Student: An arginine juts from a strand of the TonB C-terminal domain-containing protein from Acidithiobacillus, meeting two aspartates of an antibody Fv.

The target is: MPPAPVTPPPPTPAPAPPAPVYSGIGAYGSGARSQVKRNLRISAIIKRLHLHGTVVVSFRVSPGGGKAFTVRVVGGTSNPLIRRAALRALSATAFPAYTSTMPNKALTFTVPIEIS

The starting Fv is: VH: EVQLQQSGPELVQPGASVKISCKTSGYTDDDYILHWVKQSHGKSLEWIGGIETEYGFTSYKQSFKDKATLTVDKSSSTAYMELNSLTSEDSAVYYCATTLFRYWGQGTLVTVSA VL: DILLTQSPAILSVSPGERVSFSCRASQSIEKMLHWFQQRINGSPRLLIEYTKILRSGIPSRFSGSGSGTDFTLTINSVESEDIADYYCQQVLNFVYTFGSGTKLEIK

Structure prediction before any mutation:
Amino acid sequence: MPPAPVTPPPPTPAPAPPAPVYSGIGAYGSGARSQVKRNLRISAIIKRLHLHGTVVVSFRVSPGGGKAFTVRVVGGTSNPLIRRAALRALSATAFPAYTSTMPNKALTFTVPIEIS
Amino acid sequence: EVQLQQSGPELVQPGASVKISCKTSGYTDDDYILHWVKQSHGKSLEWIGGIETEYGFTSYKQSFKDKATLTVDKSSSTAYMELNSLTSEDSAVYYCATTLFRYWGQGTLVTVSA
Amino acid sequence: DILLTQSPAILSVSPGERVSFSCRASQSIEKMLHWFQQRINGSPRLLIEYTKILRSGIPSRFSGSGSGTDFTLTINSVESEDIADYYCQQVLNFVYTFGSGTKLEIK
């Protein structure tokens, strides 16, 4: 008994072309790092002990701006005083709304914060 | 562990196009950009562009804007770079790399023969 | 564009010697510089992030220093496995310029 005709599966579609080209994300990220740095407050203990370090932080910002969310430390020093200083500066920062050329989606940014 | 597996070597004719792939695994929320980098024989590394893997938005170095097209297929965790209008100047090893350049694919050799 | 100039093009040293690699930026990049190692037939390997942060798994004989325009990668006591090309990369802007590289040879 011959098997029923088998239709070939449809070809796997090629990846869809990218959505509209966006701009300004890099500039926003550079500005975000600068804003966090302006909010750094170096504690007396950090100054007294001459502590230095870089903390690499990852965070998300909504298109309307405001406070960062989904905050993680992804690199840099393990020193908890230095980490706390960087994270406090980030939490004190209210980011601007995205520009009209940026996606209307929450984006992730990864920036180094130096404490010296 | 994050791993990037690239497609195999390509031998192509001038004027043709080639599409190379980079399959990612072990990605974390911290790995949201996939970069592409060119290395010509005996020359340094040159950044081509990057693609955000969740939404597919791209950025390119100006000199590659009309040469390279980056795409991503989220369902297969595979990113692609298409190089068009190939010339001998496009013969190189091409790498994919993660957001912070911490992990790199093994490279894909593209040879454009006369 | 920010240009990175690496010097010298070739370093030839004996095992156990201290070696330093130079990278100079055409304008200040603060501390936004990475260092990579590339062994023959290998992919680039990130050694140092942001001037001086040693990547996990990289031997402590590697260190980085500098700021602004002048940066140095140092291997305190060179081992035979360190035979490779070394590249710097600026990450201040999102164009990611690489230096021309320095080849390390071991006698």

Tutor: That is R72. Numbering is sequential along each chain; binder residues carry VH or VL, and the rest are the target's. Every structure and binding change here is computed, not measured. Each step is compared with the reference, the best design so far.

Student: VL M32 in CDR-L1 rests on R33 and P112, and VL L92 in CDR-L3 grazes S30. In which direction does VL M32Q/L92K push binding?

Tutor: Sharply downward, by prediction, with no reliable pose. Replacing hydrophobic side chains may cost packing, and lysine may repel R33.

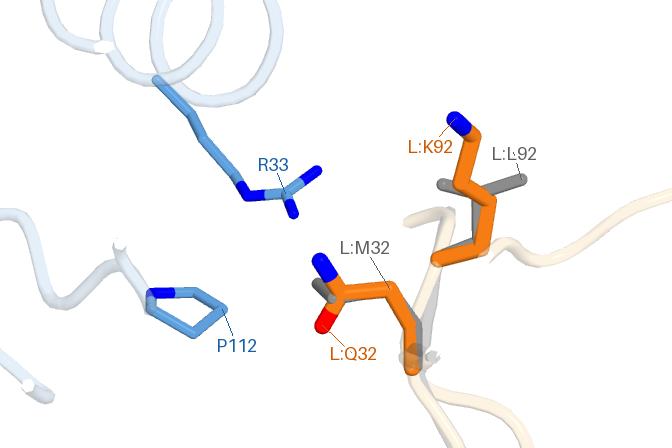
VL M32Q/L92K on the reference pose near R33 and P112, with old side chains gray, new ones orange and target residues blue. Only one of the repeated predictions is pictured each time, with dashes for its possible hydrogen bonds; some don't hold up in repeat predictions, and the text doesn't count them.

Student: VH Y55 in CDR-H2 leans on K105, and VH L100 in CDR-H3 on T110. Does VH Y55S/L100F enhance affinity?

Tutor: No, predicted affinity is greatly diminished, and the pose is uncertain. Serine may leave a gap, or phenylalanine may crowd the strand.

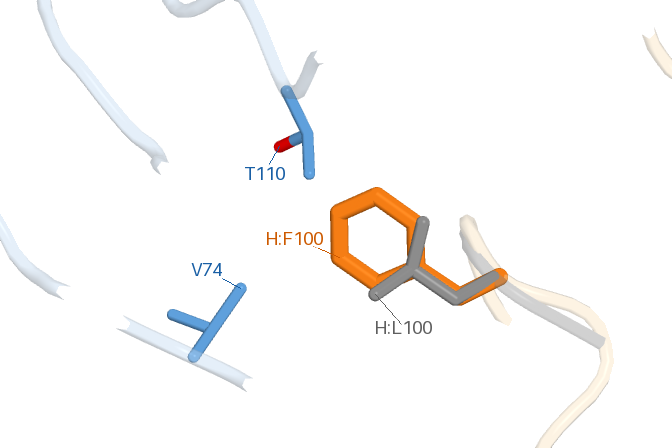
VH L100F on the reference pose, beside V74 and T110.

Student: Neither VH T99 in CDR-H3 nor VL K52 in CDR-L2 has a steady contact. Tell me if VH T99E with VL K52S compromises binding.

Tutor: Yes, severely in the model, which finds no convincing placement. The old contacts don't explain it, though both swaps make the binder more negative.

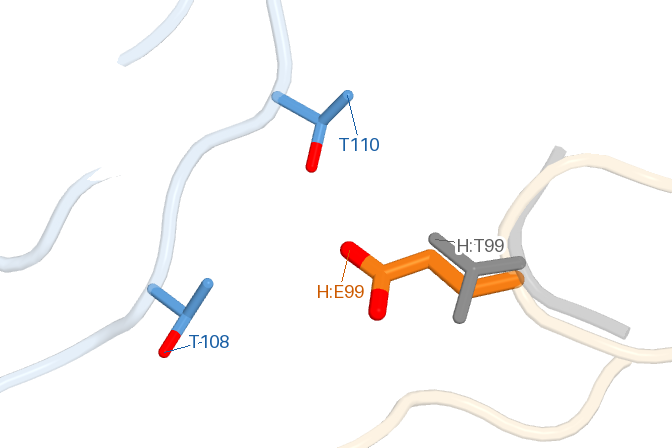
VH T99E near T108 and T110.

Student: VH T53 and VH G56 in CDR-H2 also lack steady contacts. Is VH T53P/G56D harmful or helpful?

Tutor: Helpful, the prediction says, so this becomes the reference. VH D56 makes a backbone hydrogen bond with K105, while VH P53, still without contact, may stiffen the loop. The pose shifts: VH E52 engages R60 and T108, and VH Y55 meets R60, while VH D30 loses its salt bridge to R72.

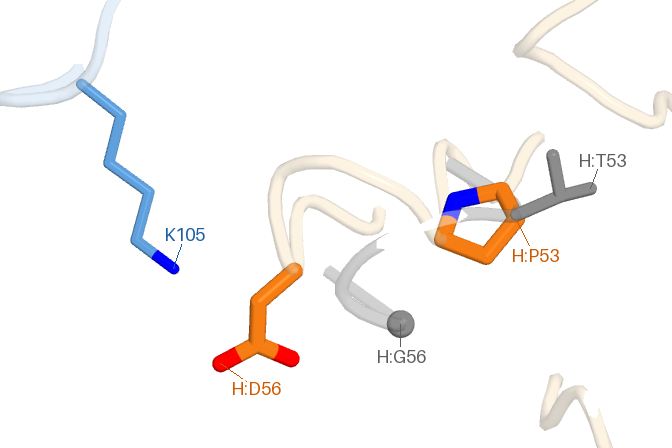
VH T53P/G56D near K105, with the old binder laid onto the new pose.

Student: VH I33 in CDR-H1 has no lasting contact, and VL L92 now brushes G26. I wonder whether VH I33Q with VL L92F makes a weaker binder.

Tutor: It is predicted to be stronger, in fact, and both swaps are kept. VL F92 settles against S30, and VH Q33 just reaches T108. The ring may cover the target's helix better, but either swap could be responsible.

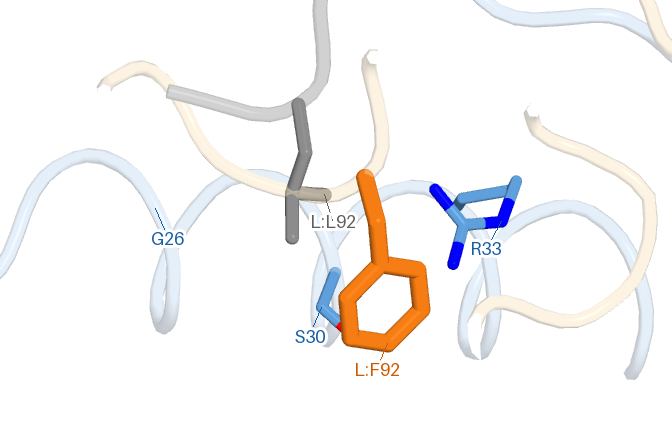
VL L92F beside G26, S30 and R33.

Student: VH Q33 skims T108, and VL F94 in CDR-L3 lies against I25. Does VH Q33I with VL F94Y hold the target more tightly?

Tutor: Seemingly not; its modelled grip loosens. VL Y94 keeps I25 and adds G29 and F109, while VH I33 loses touch with T108. Perhaps the glutamine matters more than its light contact suggests.

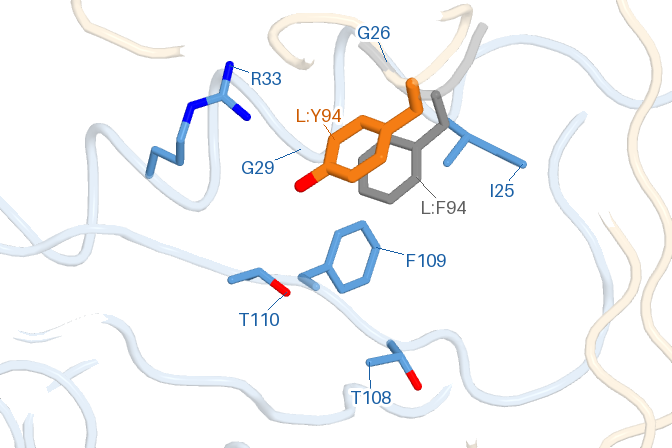
VL F94Y among I25, G29 and F109.

Student: VH L100 sits on T110, and VL K52 now forms a salt bridge with E114. Which way does VH L100V with VL K52T push binding?

Tutor: Downward, as computed. Valine still meets T110, but threonine gives up the salt bridge. The lost charge pair is a plausible cause, though the shorter valine may contribute.

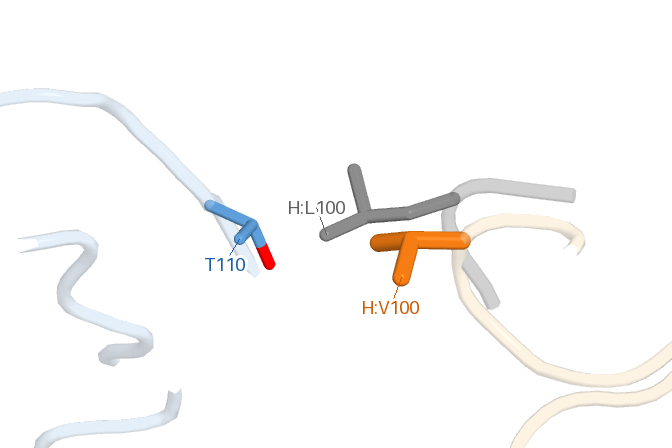
VH L100V beside T110.

Student: VH D30 in CDR-H1 rests against R72, and VL F94 against I25. Does VH D30A with VL F94N show enhanced affinity over the reference?

Tutor: Yes, predicted affinity is enhanced, making this the new reference. Both new residues keep those contacts, and neighboring VH D31 gains a salt bridge to R72 and a hydrogen bond to S58. Removing one aspartate may let the next pair up better, although neither swap is tested alone.

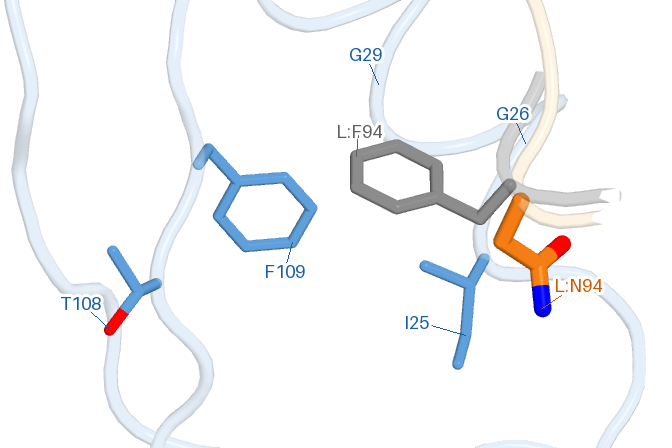
VL F94N near I25, G26 and F109.

Student: VH A30 touches R72, and VH L100 touches T110. Tell me if VH A30D/L100T compromises binding.

Tutor: Yes, modelled binding is badly compromised, and no dependable pose emerges. Restoring the aspartate may disturb the pairing with R72, while threonine may be too short and polar to replace leucine.

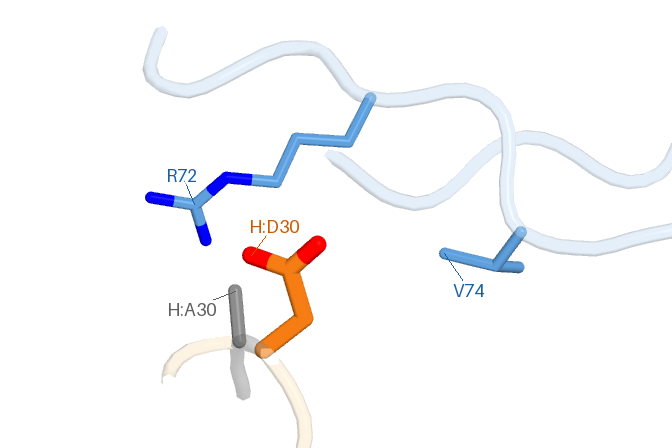
VH A30D on the reference pose, near R72 and V74.

Student: VL E30 in CDR-L1 hydrogen-bonds to S30 and pairs with R33, while VH L100 covers T110. Is VH L100T with VL E30D harmful or helpful?

Tutor: Very harmful, according to the model. The pose shifts and VH T100 loses T110. VL D30 keeps the salt bridge but drops S30. Both replacements may simply lack reach.

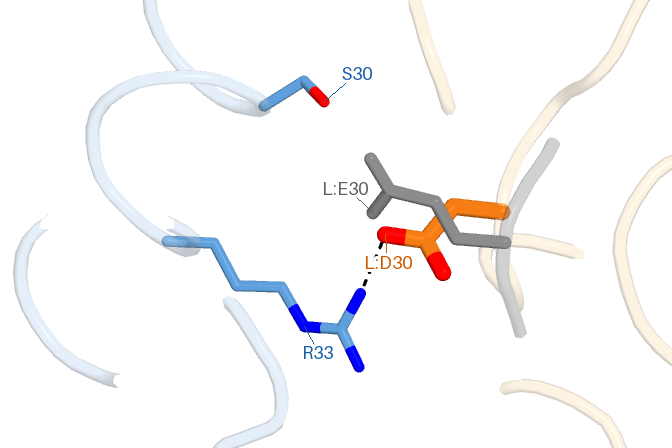
VL E30D beside S30 and R33.

Student: VH R102 in CDR-H3 hydrogen-bonds to the V74 backbone, and VL Y50 in CDR-L2 lies over V56 and P112. Might VH R102H with VL Y50E make a weaker binder?

Tutor: Yes, a far weaker one is predicted, without a trustworthy pose. Histidine may fall short of that backbone, and glutamate probably suits the hydrophobic patch poorly.

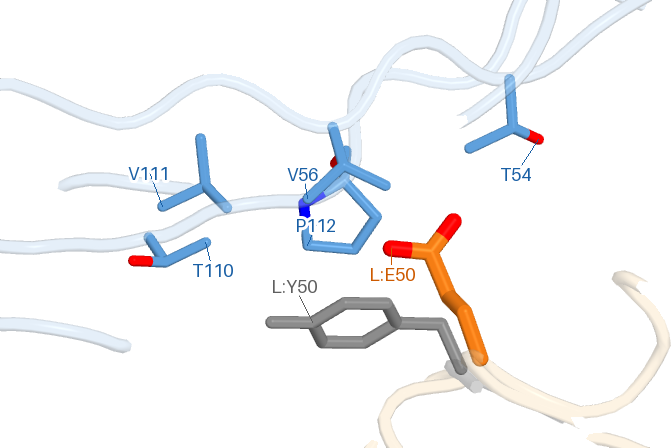
VL Y50E on the reference pose, near V56 and P112.

Student: VH E54 in CDR-H2 currently has no stable partner, while VH L100 has T110. Does VH E54D/L100T hold on more tightly?

Tutor: Seemingly not; its computed grip loosens greatly. Neither new residue makes steady contact, and VH D31 loses S58 and R72. Every variant carrying VH L100T has fallen steeply, which casts suspicion on that swap.

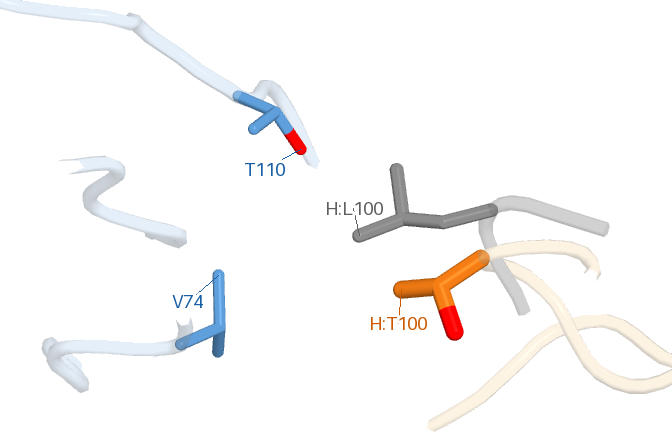
VH L100T near V74 and T110.

Student: VH E52 in CDR-H2 hydrogen-bonds to T108, and VH T99 has no regular contact. Where does VH E52Y/T99R push binding?

Tutor: Far downward, by prediction. VH R99 gains a hydrogen bond to T110, but VH Y52 loses T108, VH D31 trades S58 and R72 for T108, and VH D56 releases K105. The bulkier side chains may disrupt this polar network.

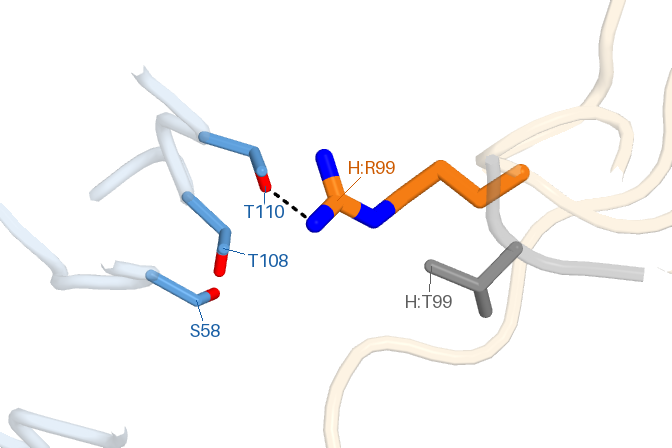
VH T99R near S58, T108 and T110.

Student: VL N93 in CDR-L3 only brushes G26, and VH E54 remains unpartnered. Does VH E54D with VL N93G enhance affinity?

Tutor: No, expected affinity is comparable, so the reference stays. VL G93 still grazes G26, and VH D54 finds no partner. Since VH E54D seems tolerated here, VH L100T probably caused their earlier joint loss.

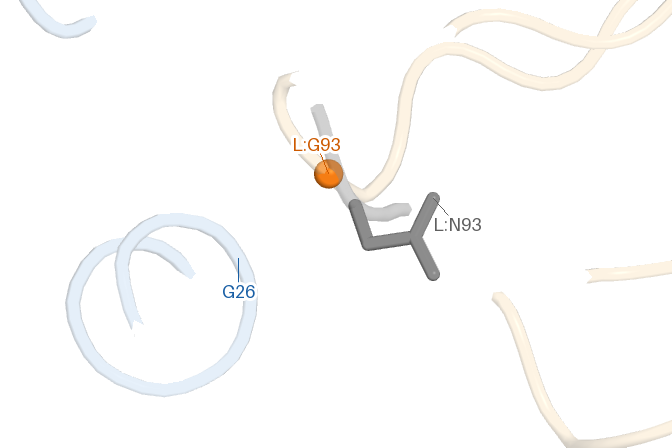
VL N93G beside G26.

Student: VH D56 and VH R102 make backbone hydrogen bonds with K105 and V74, respectively. Tell me if VH D56E/R102Y compromises binding.

Tutor: Yes, heavily in the prediction, and the pose is unresolved. Tyrosine may not reproduce arginine's bond, or the longer glutamate may unsettle CDR-H2.

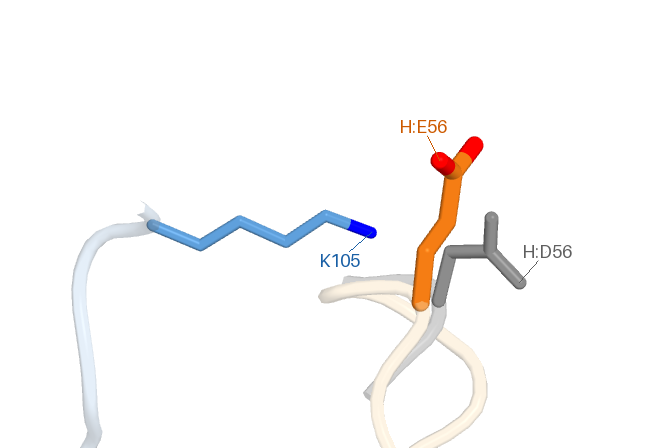
VH D56E on the reference pose, near K105.

Student: VH Y55 leans on R60, and VL Y50 on V56 and P112. Is VH Y55M with VL Y50H harmful or helpful?

Tutor: Harmful, going by the model. Both replacements keep those partners, and VH M55 adds A106, so their contacts don't explain the loss. Tyrosine's broad ring may fit one or both spots more closely.

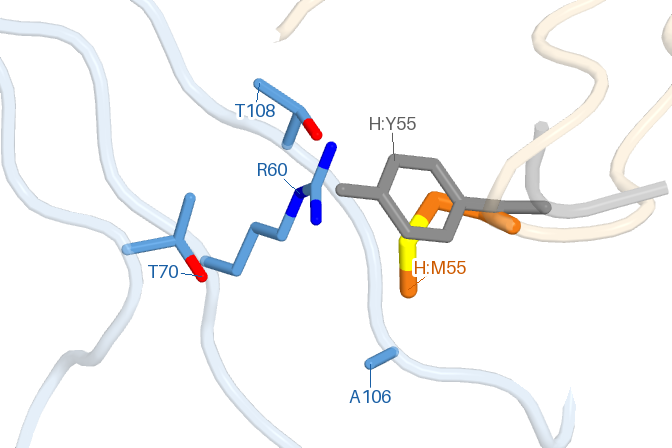
VH Y55M near R60 and A106.

Student: VL F92 rests on S30, and VL N94 on I25. Could you tell me whether VL F92Y/N94Y makes a weaker binder?

Tutor: Not weaker, just about equivalent as computed, so the reference is unchanged. VL Y92 hydrogen-bonds to S30 and meets R33, while VL Y94 touches I25 and F109. The cost of burying hydroxyls may offset the added contact.

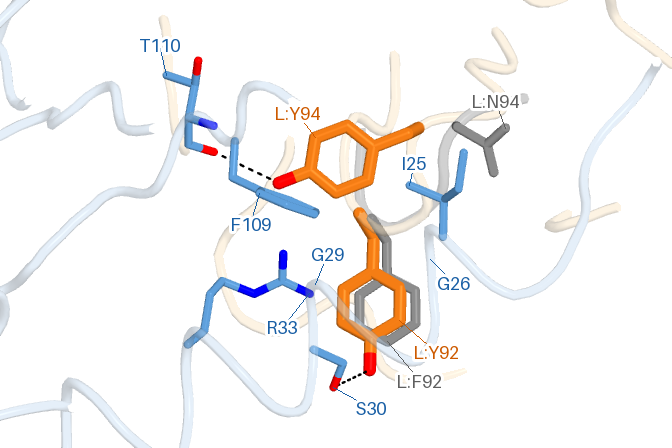
VL F92Y/N94Y among I25, S30, R33 and F109.

Student: VH D56 bonds with K105, and its neighbor VH F57 nestles among Y22, P103 and L107. Does VH D56S/F57S hold on more tightly?

Tutor: Seemingly not; its predicted grip loosens and the pose shifts. VH S56 loses the bond, and VH S57 merely skims K105. Serine is probably too small to fill the ring's hydrophobic niche, though both losses may count.

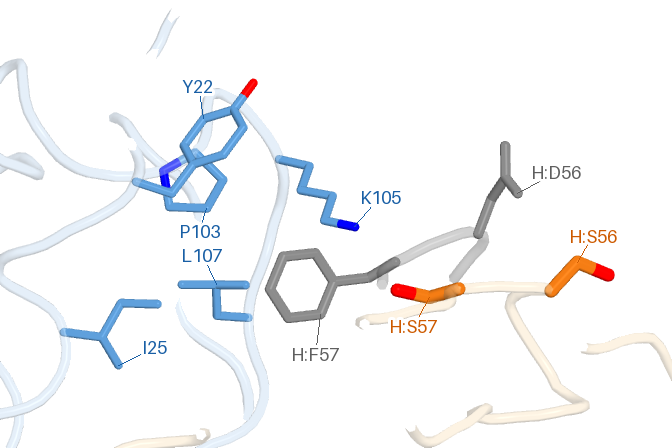
VH D56S/F57S near Y22, P103, K105 and L107.

Student: Which design comes out best overall?

Tutor: The one carrying VH D30A/I33Q/T53P/G56D and VL L92F/F94N. It has a confidently modelled interface and is predicted to bind far better than the start.

Its sequence is: VH: EVQLQQSGPELVQPGASVKISCKTSGYTDADYQLHWVKQSHGKSLEWIGGIEPEYDFTSYKQSFKDKATLTVDKSSSTAYMELNSLTSEDSAVYYCATTLFRYWGQGTLVTVSA VL: DILLTQSPAILSVSPGERVSFSCRASQSIEKMLHWFQQRINGSPRLLIEYTKILRSGIPSRFSGSGSGTDFTLTINSVESEDIADYYCQQVFNNVYTFGSGTKLEIK

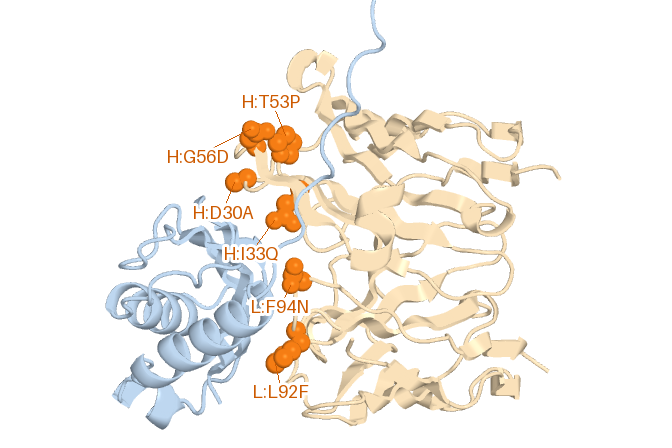
The whole final complex, with the target pale blue, the binder pale orange and side chains that differ from the start as orange spheres.

Student: So what does this target want from a binder?

Tutor: The predictions favor hydrophobic and aromatic packing: VH L100 on T110, VH F57 among Y22, P103 and L107, VL Y50 over V56 and P112, and VL M32 against R33 and P112. Rings also seem to suit VH 55 beside R60 and VL 92 beside S30.

Around that packing, they favor matched charges, with VH D31 facing R72, VL E30 facing R33, and VL K31 and VL K52 facing E114. Hydrogen bonds link VH E52 to T108, VH D56 to K105 and VH R102 to the V74 backbone. VH 54, VL 93 and VL 94 appear more permissive.

Because the swaps come in pairs, these individual roles are inferences. Still, the predictions argue against replacing VH L100 or VH R102, putting small polar or charged residues on the hydrophobic patches, and gaining a new contact at the expense of the existing polar network.